Client: My target is the large ribosomal subunit protein uL22 from Syntrophobacter fumaroxidans, and my binder is a 92-residue minibinder.

Target: MEVRAVSKFLRVSPHKARLVADLVRGKKVSDALTILKFTPKKSGRFINKTLRSAVANAENTKSMDVETLFVKSIFVDKGPQLKRWRPRAMGRATKILKGSSHITIILAEK

Starting design: SARRALDLTKEVLHFNMRSIRIYQAEGDSLSEDDREDFEDTKEMFKMALQEAQRLRRWMLKNAGKLPPEERVNEQDEEDIAEFEALQRELEQ

Predicted starting complex, target first:
Amino acid sequence: MEVRAVSKFLRVSPHKARLVADLVRGKKVSDALTILKFTPKKSGRFINKTLRSAVANAENTKSMDVETLFVKSIFVDKGPQLKRWRPRAMGRATKILKGSSHITIILAEK
Amino acid sequence: SARRALDLTKEVLHFNMRSIRIYQAEGDSLSEDDREDFEDTKEMFKMALQEAQRLRRWMLKNAGKLPPEERVNEQDEEDIAEFEALQRELEQ
């Protein structure tokens, strides 16, 4: 029995998100939440939010025991590049392309 | 258990320490986004170190109540000393 959550179009680079994903993969949900408490805000926040969504989905499934959940799978897909404008002198702006990510978390009972 | 909490906290400290070393090596070449991430990472490292130190103190105080495998060991002391050395370097 598995549940999943996906967060799309997150303003974090896929590389940075994958570093944090590797850290929590295979962990019990309680342990993963502890790890995310001390990770940098961008990567930690987005993965924490996605993890909490997956837990909520599990809570809505009456046959699942939330206390036994672990991160069975977590992966990061590259999203579209996001345009940003940086002010420059003489009223001009520079276009900056920032990476974005889609994060998928799959929880299972152990 | 305090043993499990310390082990997880050390795992996070190692993770953040690797990031800090990478950012230090890049120096003035860091992008604005990476400079922000570097500052956040230093803050998270400090917080995690404080937690590891708290756990260590509690485990030492309560050693008589802990099975030998759950007590502070030599590897814990070596790791925490290394983390403390990095924190001192960052505060200079």

What is the site like?

Consultant: It is mostly helical. The target's Leu19, Leu23, Ile35, Phe38 and Pro40 offer nonpolar surface, with Asp31 and several lysines nearby. Binder helices 1 and 2 face it. All the structures and binding outcomes here are computed predictions, not measurements.

Client: Take the start as the working design. True or false: changing binder Leu8 to Arg boosts affinity.

Consultant: False; predicted affinity falls sharply. Leu8, on helix 1, rests against target Asp31 and Ile35, and the mutant has no reliable placement. Arginine could in principle pair with the aspartate, but nonpolar packing probably matters more.

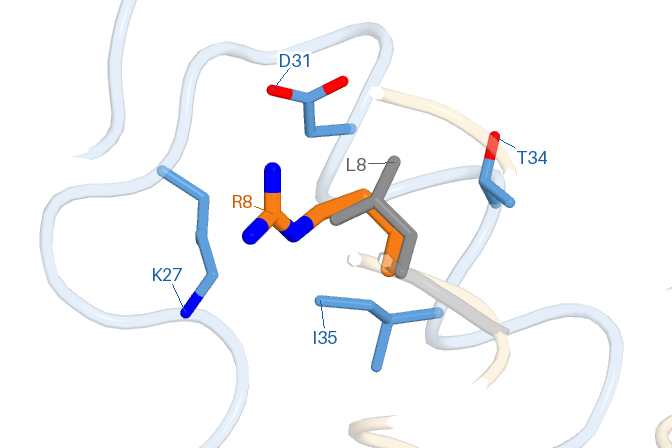
Leu8 to Arg, with the old side chain gray, the new one orange, and target Lys27, Asp31, Thr34 and Ile35 blue. Throughout, dashed lines are the polar contacts of just the one model drawn; only those that persist from model to model count as bonds in the text.

Client: Is Asn16 to Lys a downgrade from the working design?

Consultant: Yes, a large predicted downgrade. Asn16, on helix 1, hydrogen-bonds to the backbone of target Phe38. With lysine, no convincing complex emerges, suggesting that a long, charged side chain cannot replace the short amide.

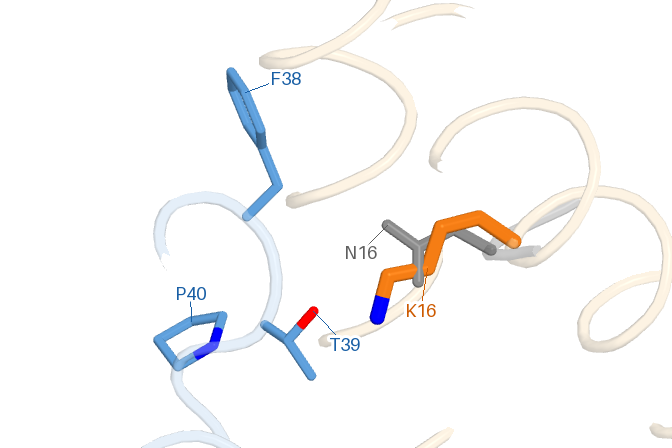
Asn16 to Lys, beside target Phe38, Thr39 and Pro40.

Client: Does Asp33 to Gln make the binder stick better?

Consultant: No, modelled binding gets worse. Asp33, on helix 2, forms salt bridges with target Lys42 and Lys98, whereas neutral glutamine only grazes Lys16 and Lys42. Binder Asp37 gains a bridge to target Lys16, apparently too little compensation.

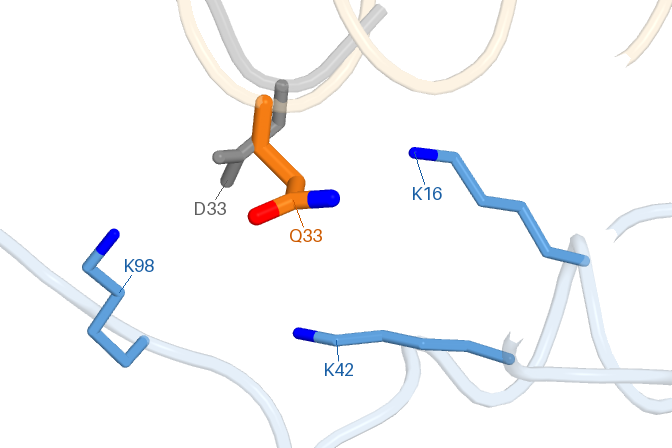
Asp33 to Gln, with target Lys16, Lys42 and Lys98.

Client: Does Glu11 to Arg reduce affinity?

Consultant: Yes, it greatly reduces predicted affinity. Glu11, on helix 1, lies against target Leu23 and pairs with Lys27. The mutant's position is uncertain, plausibly because arginine turns that attraction into repulsion.

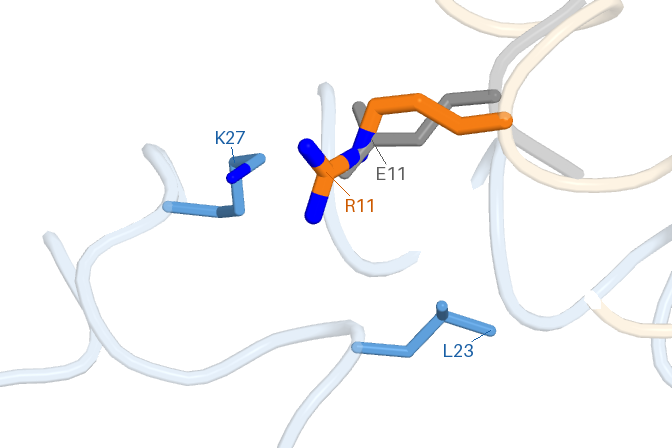
Glu11 to Arg, near target Leu23 and Lys27.

Client: True or false: Asp40 to Lys strengthens binding.

Consultant: False; computed affinity goes down. Asp40, on helix 2, sits against target Pro40, and the mutant cannot be placed with confidence. A positive charge may be unwelcome so near the target's Lys41 and Lys42.

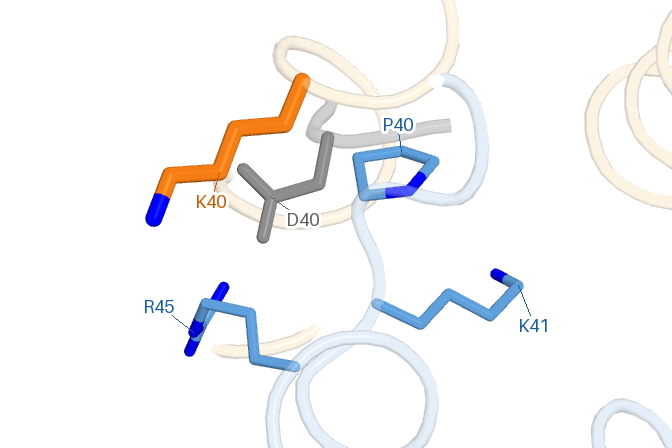
Asp40 to Lys, with target Pro40, Lys41 and Arg45.

Client: Should I consider Met44 to Trp a downgrade?

Consultant: Yes, a severe one in the predictions. Met44, on helix 2, fits against target Phe38 and Thr39. Tryptophan leaves no dependable binding arrangement, perhaps because its rigid rings cannot fit where flexible methionine does.

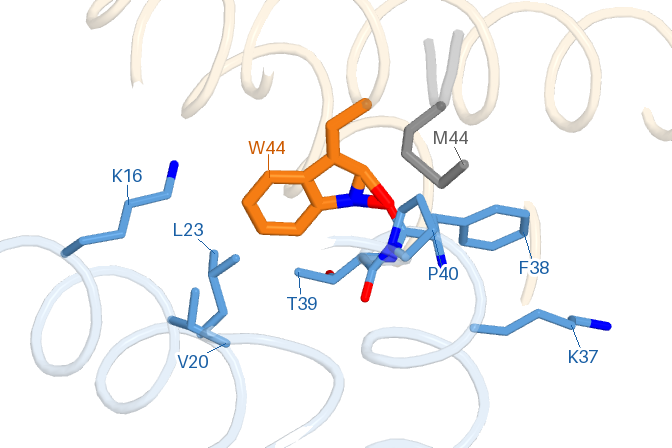
Met44 to Trp, with target residues including Phe38, Thr39 and Pro40.

Client: Does Ser19 to Arg improve the binder's hold?

Consultant: Yes, predicted binding improves greatly. Ser19, on helix 1, has no lasting target contact, while arginine reaches target Leu19, probably using the hydrocarbon part of its long side chain. Binder Glu43 also gains a salt bridge to target Lys41. This mutant becomes the working design.

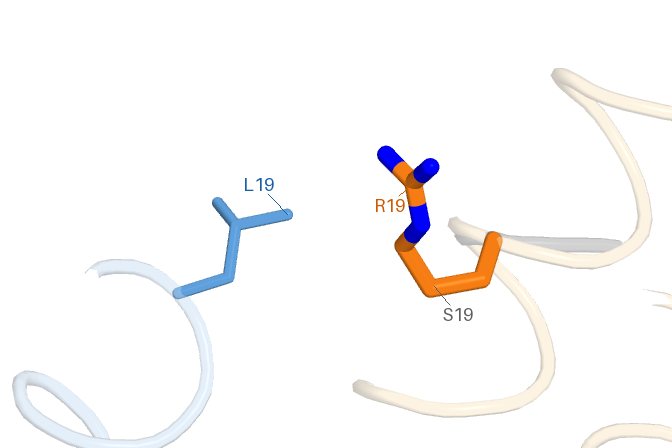
Ser19 to Arg, beside target Leu19.

Client: Does Val12 to Leu lower affinity?

Consultant: Yes, expected affinity drops steeply. Val12, on helix 1, nestles against target Ile35 and Phe38, and the mutant finds no clear seat. Leucine is also nonpolar, so its greater size or different branching is the likely problem.

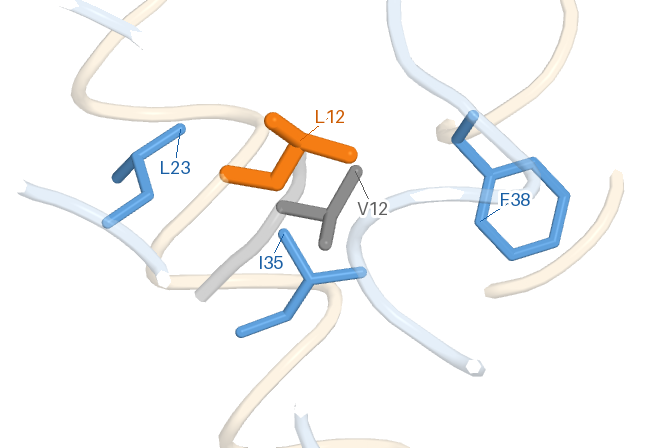
Val12 to Leu, among target Leu23, Ile35 and Phe38.

Client: True or false: Phe15 to Trp raises affinity.

Consultant: False; modelled affinity declines. Phe15, on helix 1, covers target Leu19, Val20 and Leu23. Tryptophan trades Val20 for Lys41, and the binder shifts. Helix 2 gains contacts with target Pro40 and Lys41, but binder Glu11 leaves target Leu23, and binder Val12 and Asn16 lose their hold on target Phe38. The larger ring seems to dislodge helix 1.

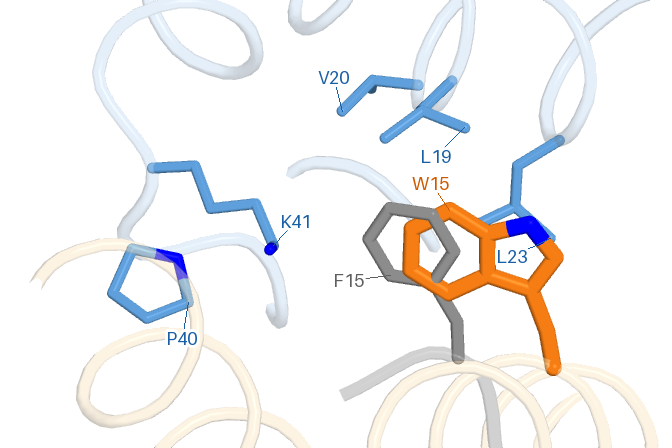
Phe15 to Trp, with target Leu19, Val20, Leu23, Pro40 and Lys41.

Client: Is Met47 to Leu a step down?

Consultant: No, a predicted step up, and the working design takes it on. Both side chains lean on target Phe38 from helix 2, and binder Glu43 loses its bridge to target Lys41, so the contacts don't explain the gain. Less flexible leucine may cost less to hold in place.

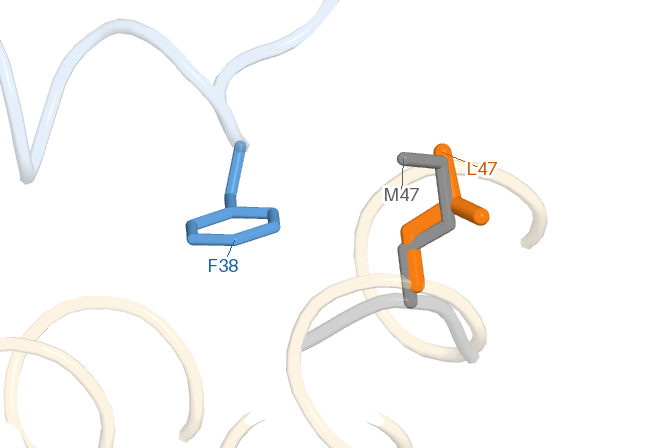
Met47 to Leu, beside target Phe38.

Client: Does Thr41 to Ser help the binder stick?

Consultant: No, computed binding is much worse. Thr41, on helix 2, touches target Pro40, while serine, a methyl group smaller, keeps no steady contact. The binder shifts, its Asn16 loses the backbone hydrogen bond, and its Glu36 replaces Asp34 in pairing with target Lys16. That methyl may help seat the helix.

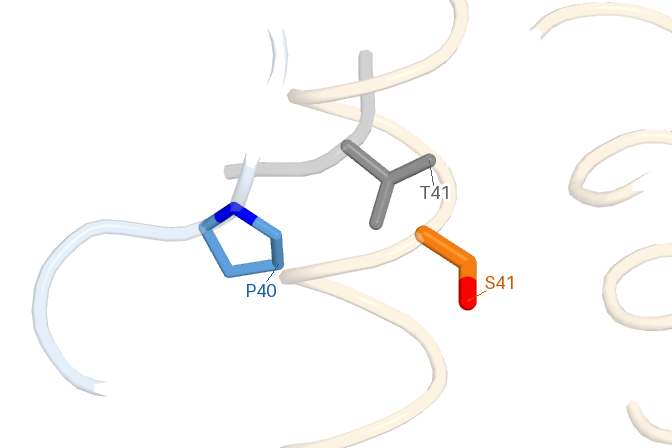
Thr41 to Ser, next to target Pro40.

Client: Do Asn16 to Val, Asp34 to Trp and Glu36 to Trp together reduce affinity?

Consultant: Yes, the predicted loss is large. The hydrogen bond to target Phe38 goes, as do helix 2 salt bridges to target Lys16 and Lys42, and none of the replacements makes a stable contact. The binder moves and picks up other contacts with target His15, Lys16 and Phe38. Losing polar partners probably hurts, but no single change can be blamed.

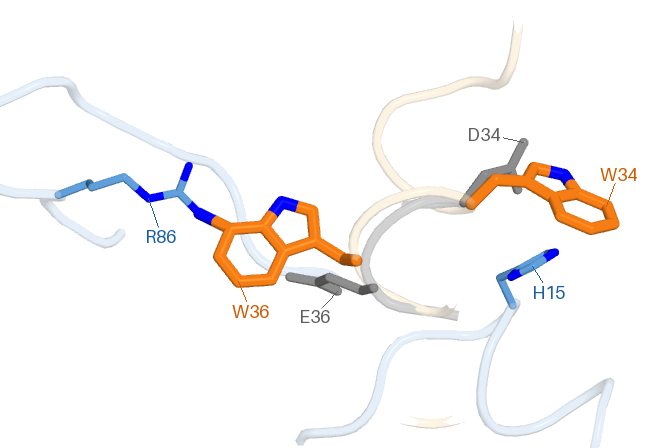
Glu36 to Trp and Asp34 to Trp, with the old binder overlaid on the new pose, near target His15 and Arg86.

Client: True or false: Tyr23 to Arg boosts affinity.

Consultant: False; predicted affinity is far lower. Tyr23, on helix 1, only brushes target Lys16, and arginine has no regular partner. Binder Asp40 also loses contact with target Lys41. These small differences hardly explain the drop, though repulsion from the target's Lys16 could contribute.

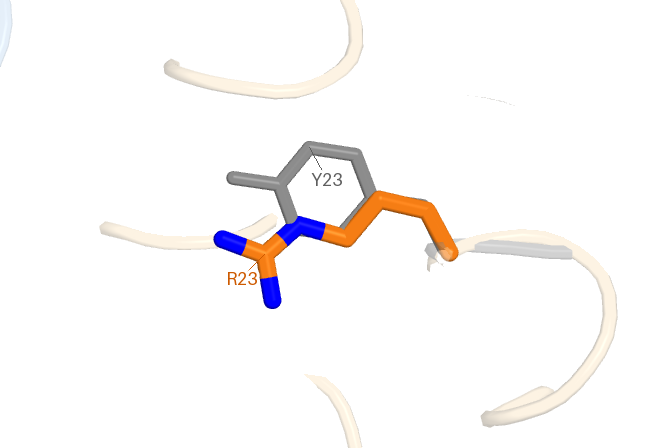
Tyr23 to Arg, with the old binder overlaid on the new pose and no target residue close enough to draw.

Client: Would Phe15 to Leu count as a downgrade?

Consultant: Yes, a major predicted downgrade. Phenylalanine spans target Leu19 and Leu23, whereas leucine reaches only Leu23. Since tryptophan also does worse, this patch seems to suit a ring of phenylalanine's size.

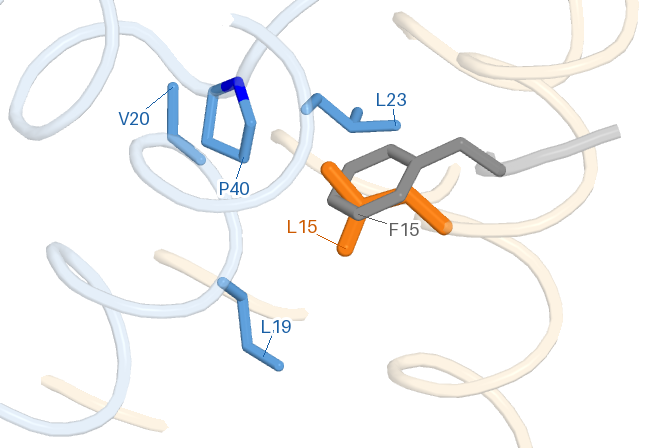
Phe15 to Leu, with target Leu19, Val20, Leu23 and Pro40.

Client: Do Arg4 to Lys, Asp37 to His and Ala48 to Gly together tighten binding?

Consultant: Yes, modelled binding improves, and all three enter the working design. On helix 1, Lys4 keeps the salt bridge to target Asp31. On helix 2, His37 settles against target Lys16 and Pro40, which aspartate only skims, while Gly48 gives up most of alanine's contact with target Phe38. Binder Val12 also reaches target Thr39, and binder Asp40 hydrogen-bonds to the backbone of target Lys41 and Lys42. Closer packing may explain the gain, but the credit belongs to the set.

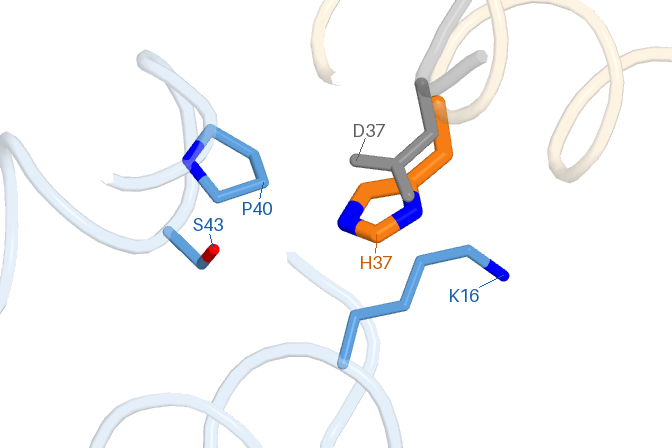
Asp37 to His, with target Lys16, Pro40 and Ser43.

Client: Does changing the binder's own Phe38 to Leu reduce affinity?

Consultant: No, predicted affinity stays about the same. Neither side chain at this helix 2 position consistently meets the target, which probably explains why. The working design keeps phenylalanine.

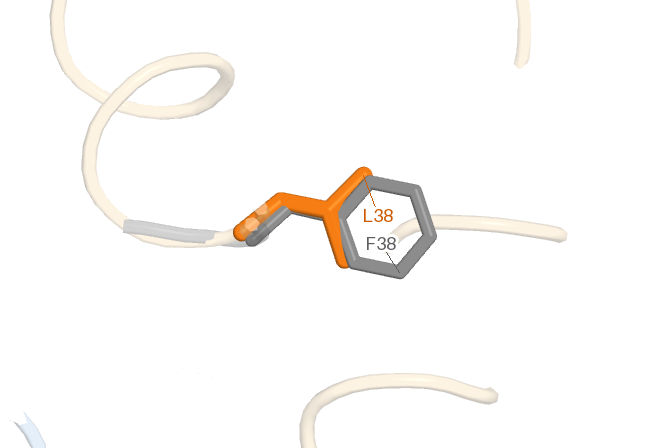
Binder Phe38 to Leu, with no target residue near enough to show.

Client: True or false: Glu51 to Asp increases affinity.

Consultant: False; computed affinity stays level. Either acid on helix 2 lies against target Phe38, so length seems to matter little. Binder Thr9 gains contact with that residue too, without evident benefit. Glu51 stays.

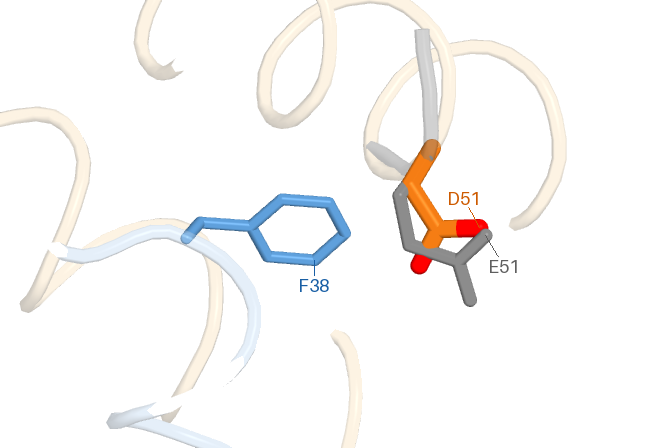
Glu51 to Asp, beside target Phe38.

Client: Is the mutant combining Glu11 to Asp, Asn16 to Arg and Asp33 to Thr a downgrade?

Consultant: Yes, it is predicted to be far worse. In the working design, Glu11 meets target Leu23 and Lys27, Asn16 bonds to the target backbone, and Asp33 now pairs with target Lys16. The mutant has no trustworthy placement. A shorter reach, added bulk and a lost charge could each contribute, and their effects cannot be separated.

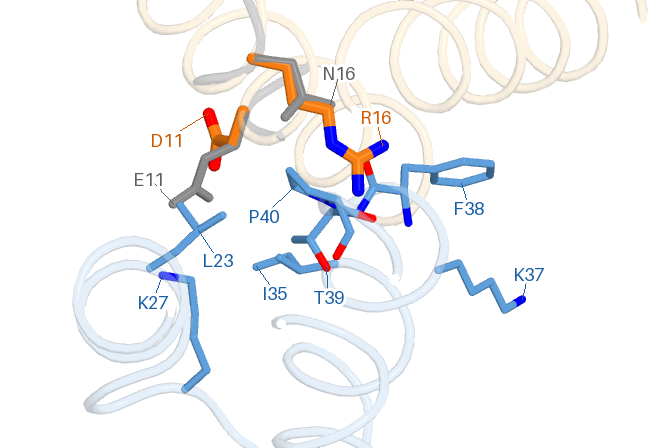
Asn16 to Arg and Glu11 to Asp, overlaid on the earlier design's pose, with target residues including Leu23, Lys27 and Phe38.

Client: Does Thr9 to Ile make the binder stick better?

Consultant: No, expected binding stays roughly where it is. On helix 1, isoleucine turns threonine's glancing touch on target Phe38 into fuller packing, but this apparently adds little. Thr9 remains.

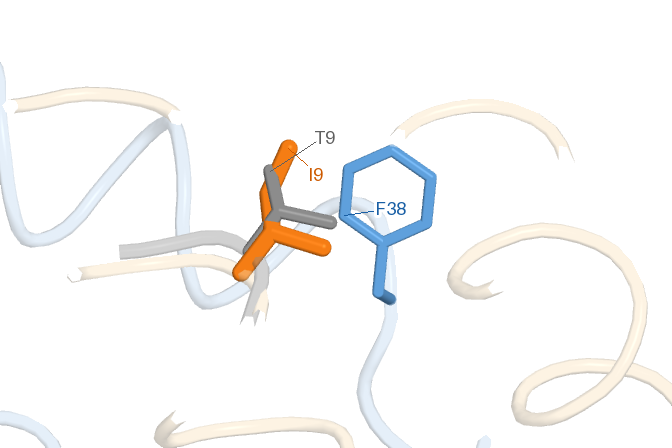
Thr9 to Ile, near target Phe38.

Client: Which design comes out best overall?

Consultant: The one carrying Arg4 to Lys, Ser19 to Arg, Asp37 to His, Met47 to Leu and Ala48 to Gly. It is predicted to bind far better than the start, with a confidently modelled interface.

Final design: SARKALDLTKEVLHFNMRRIRIYQAEGDSLSEDDREHFEDTKEMFKLGLQEAQRLRRWMLKNAGKLPPEERVNEQDEEDIAEFEALQRELEQ

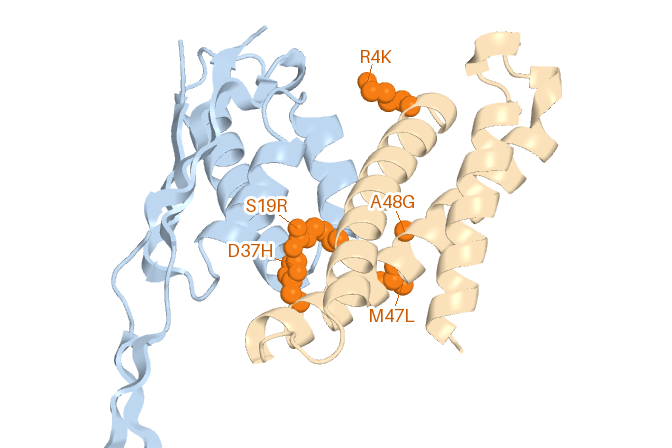
The final complex, with the target pale blue, the binder pale orange, and side chains that differ from the start as orange spheres.

Client: So what does this target want from a binder?

Consultant: The predictions favor a closely fitted nonpolar center. On helix 1, that means Leu8 and compact Val12 against target Ile35, Phe15 across target Leu19, Val20 and Leu23, and long Arg19 reaching target Leu19. On helix 2, it means flexible Met44 and Leu47 against target Phe38, with Thr41 on target Pro40. Binder His37 fits there too, though it is supported only as part of a set.

Around that center, they favor binder Asn16 and Asp40 bonding to the target backbone, acids at binder positions 11, 33 and 34 facing target lysines, and a positive residue at position 4 facing target Asp31. They argue against positive charge at binder positions 8, 11, 16, 23 and 40, extra bulk at 12, 15 and 44, and trimming Phe15 or Thr41.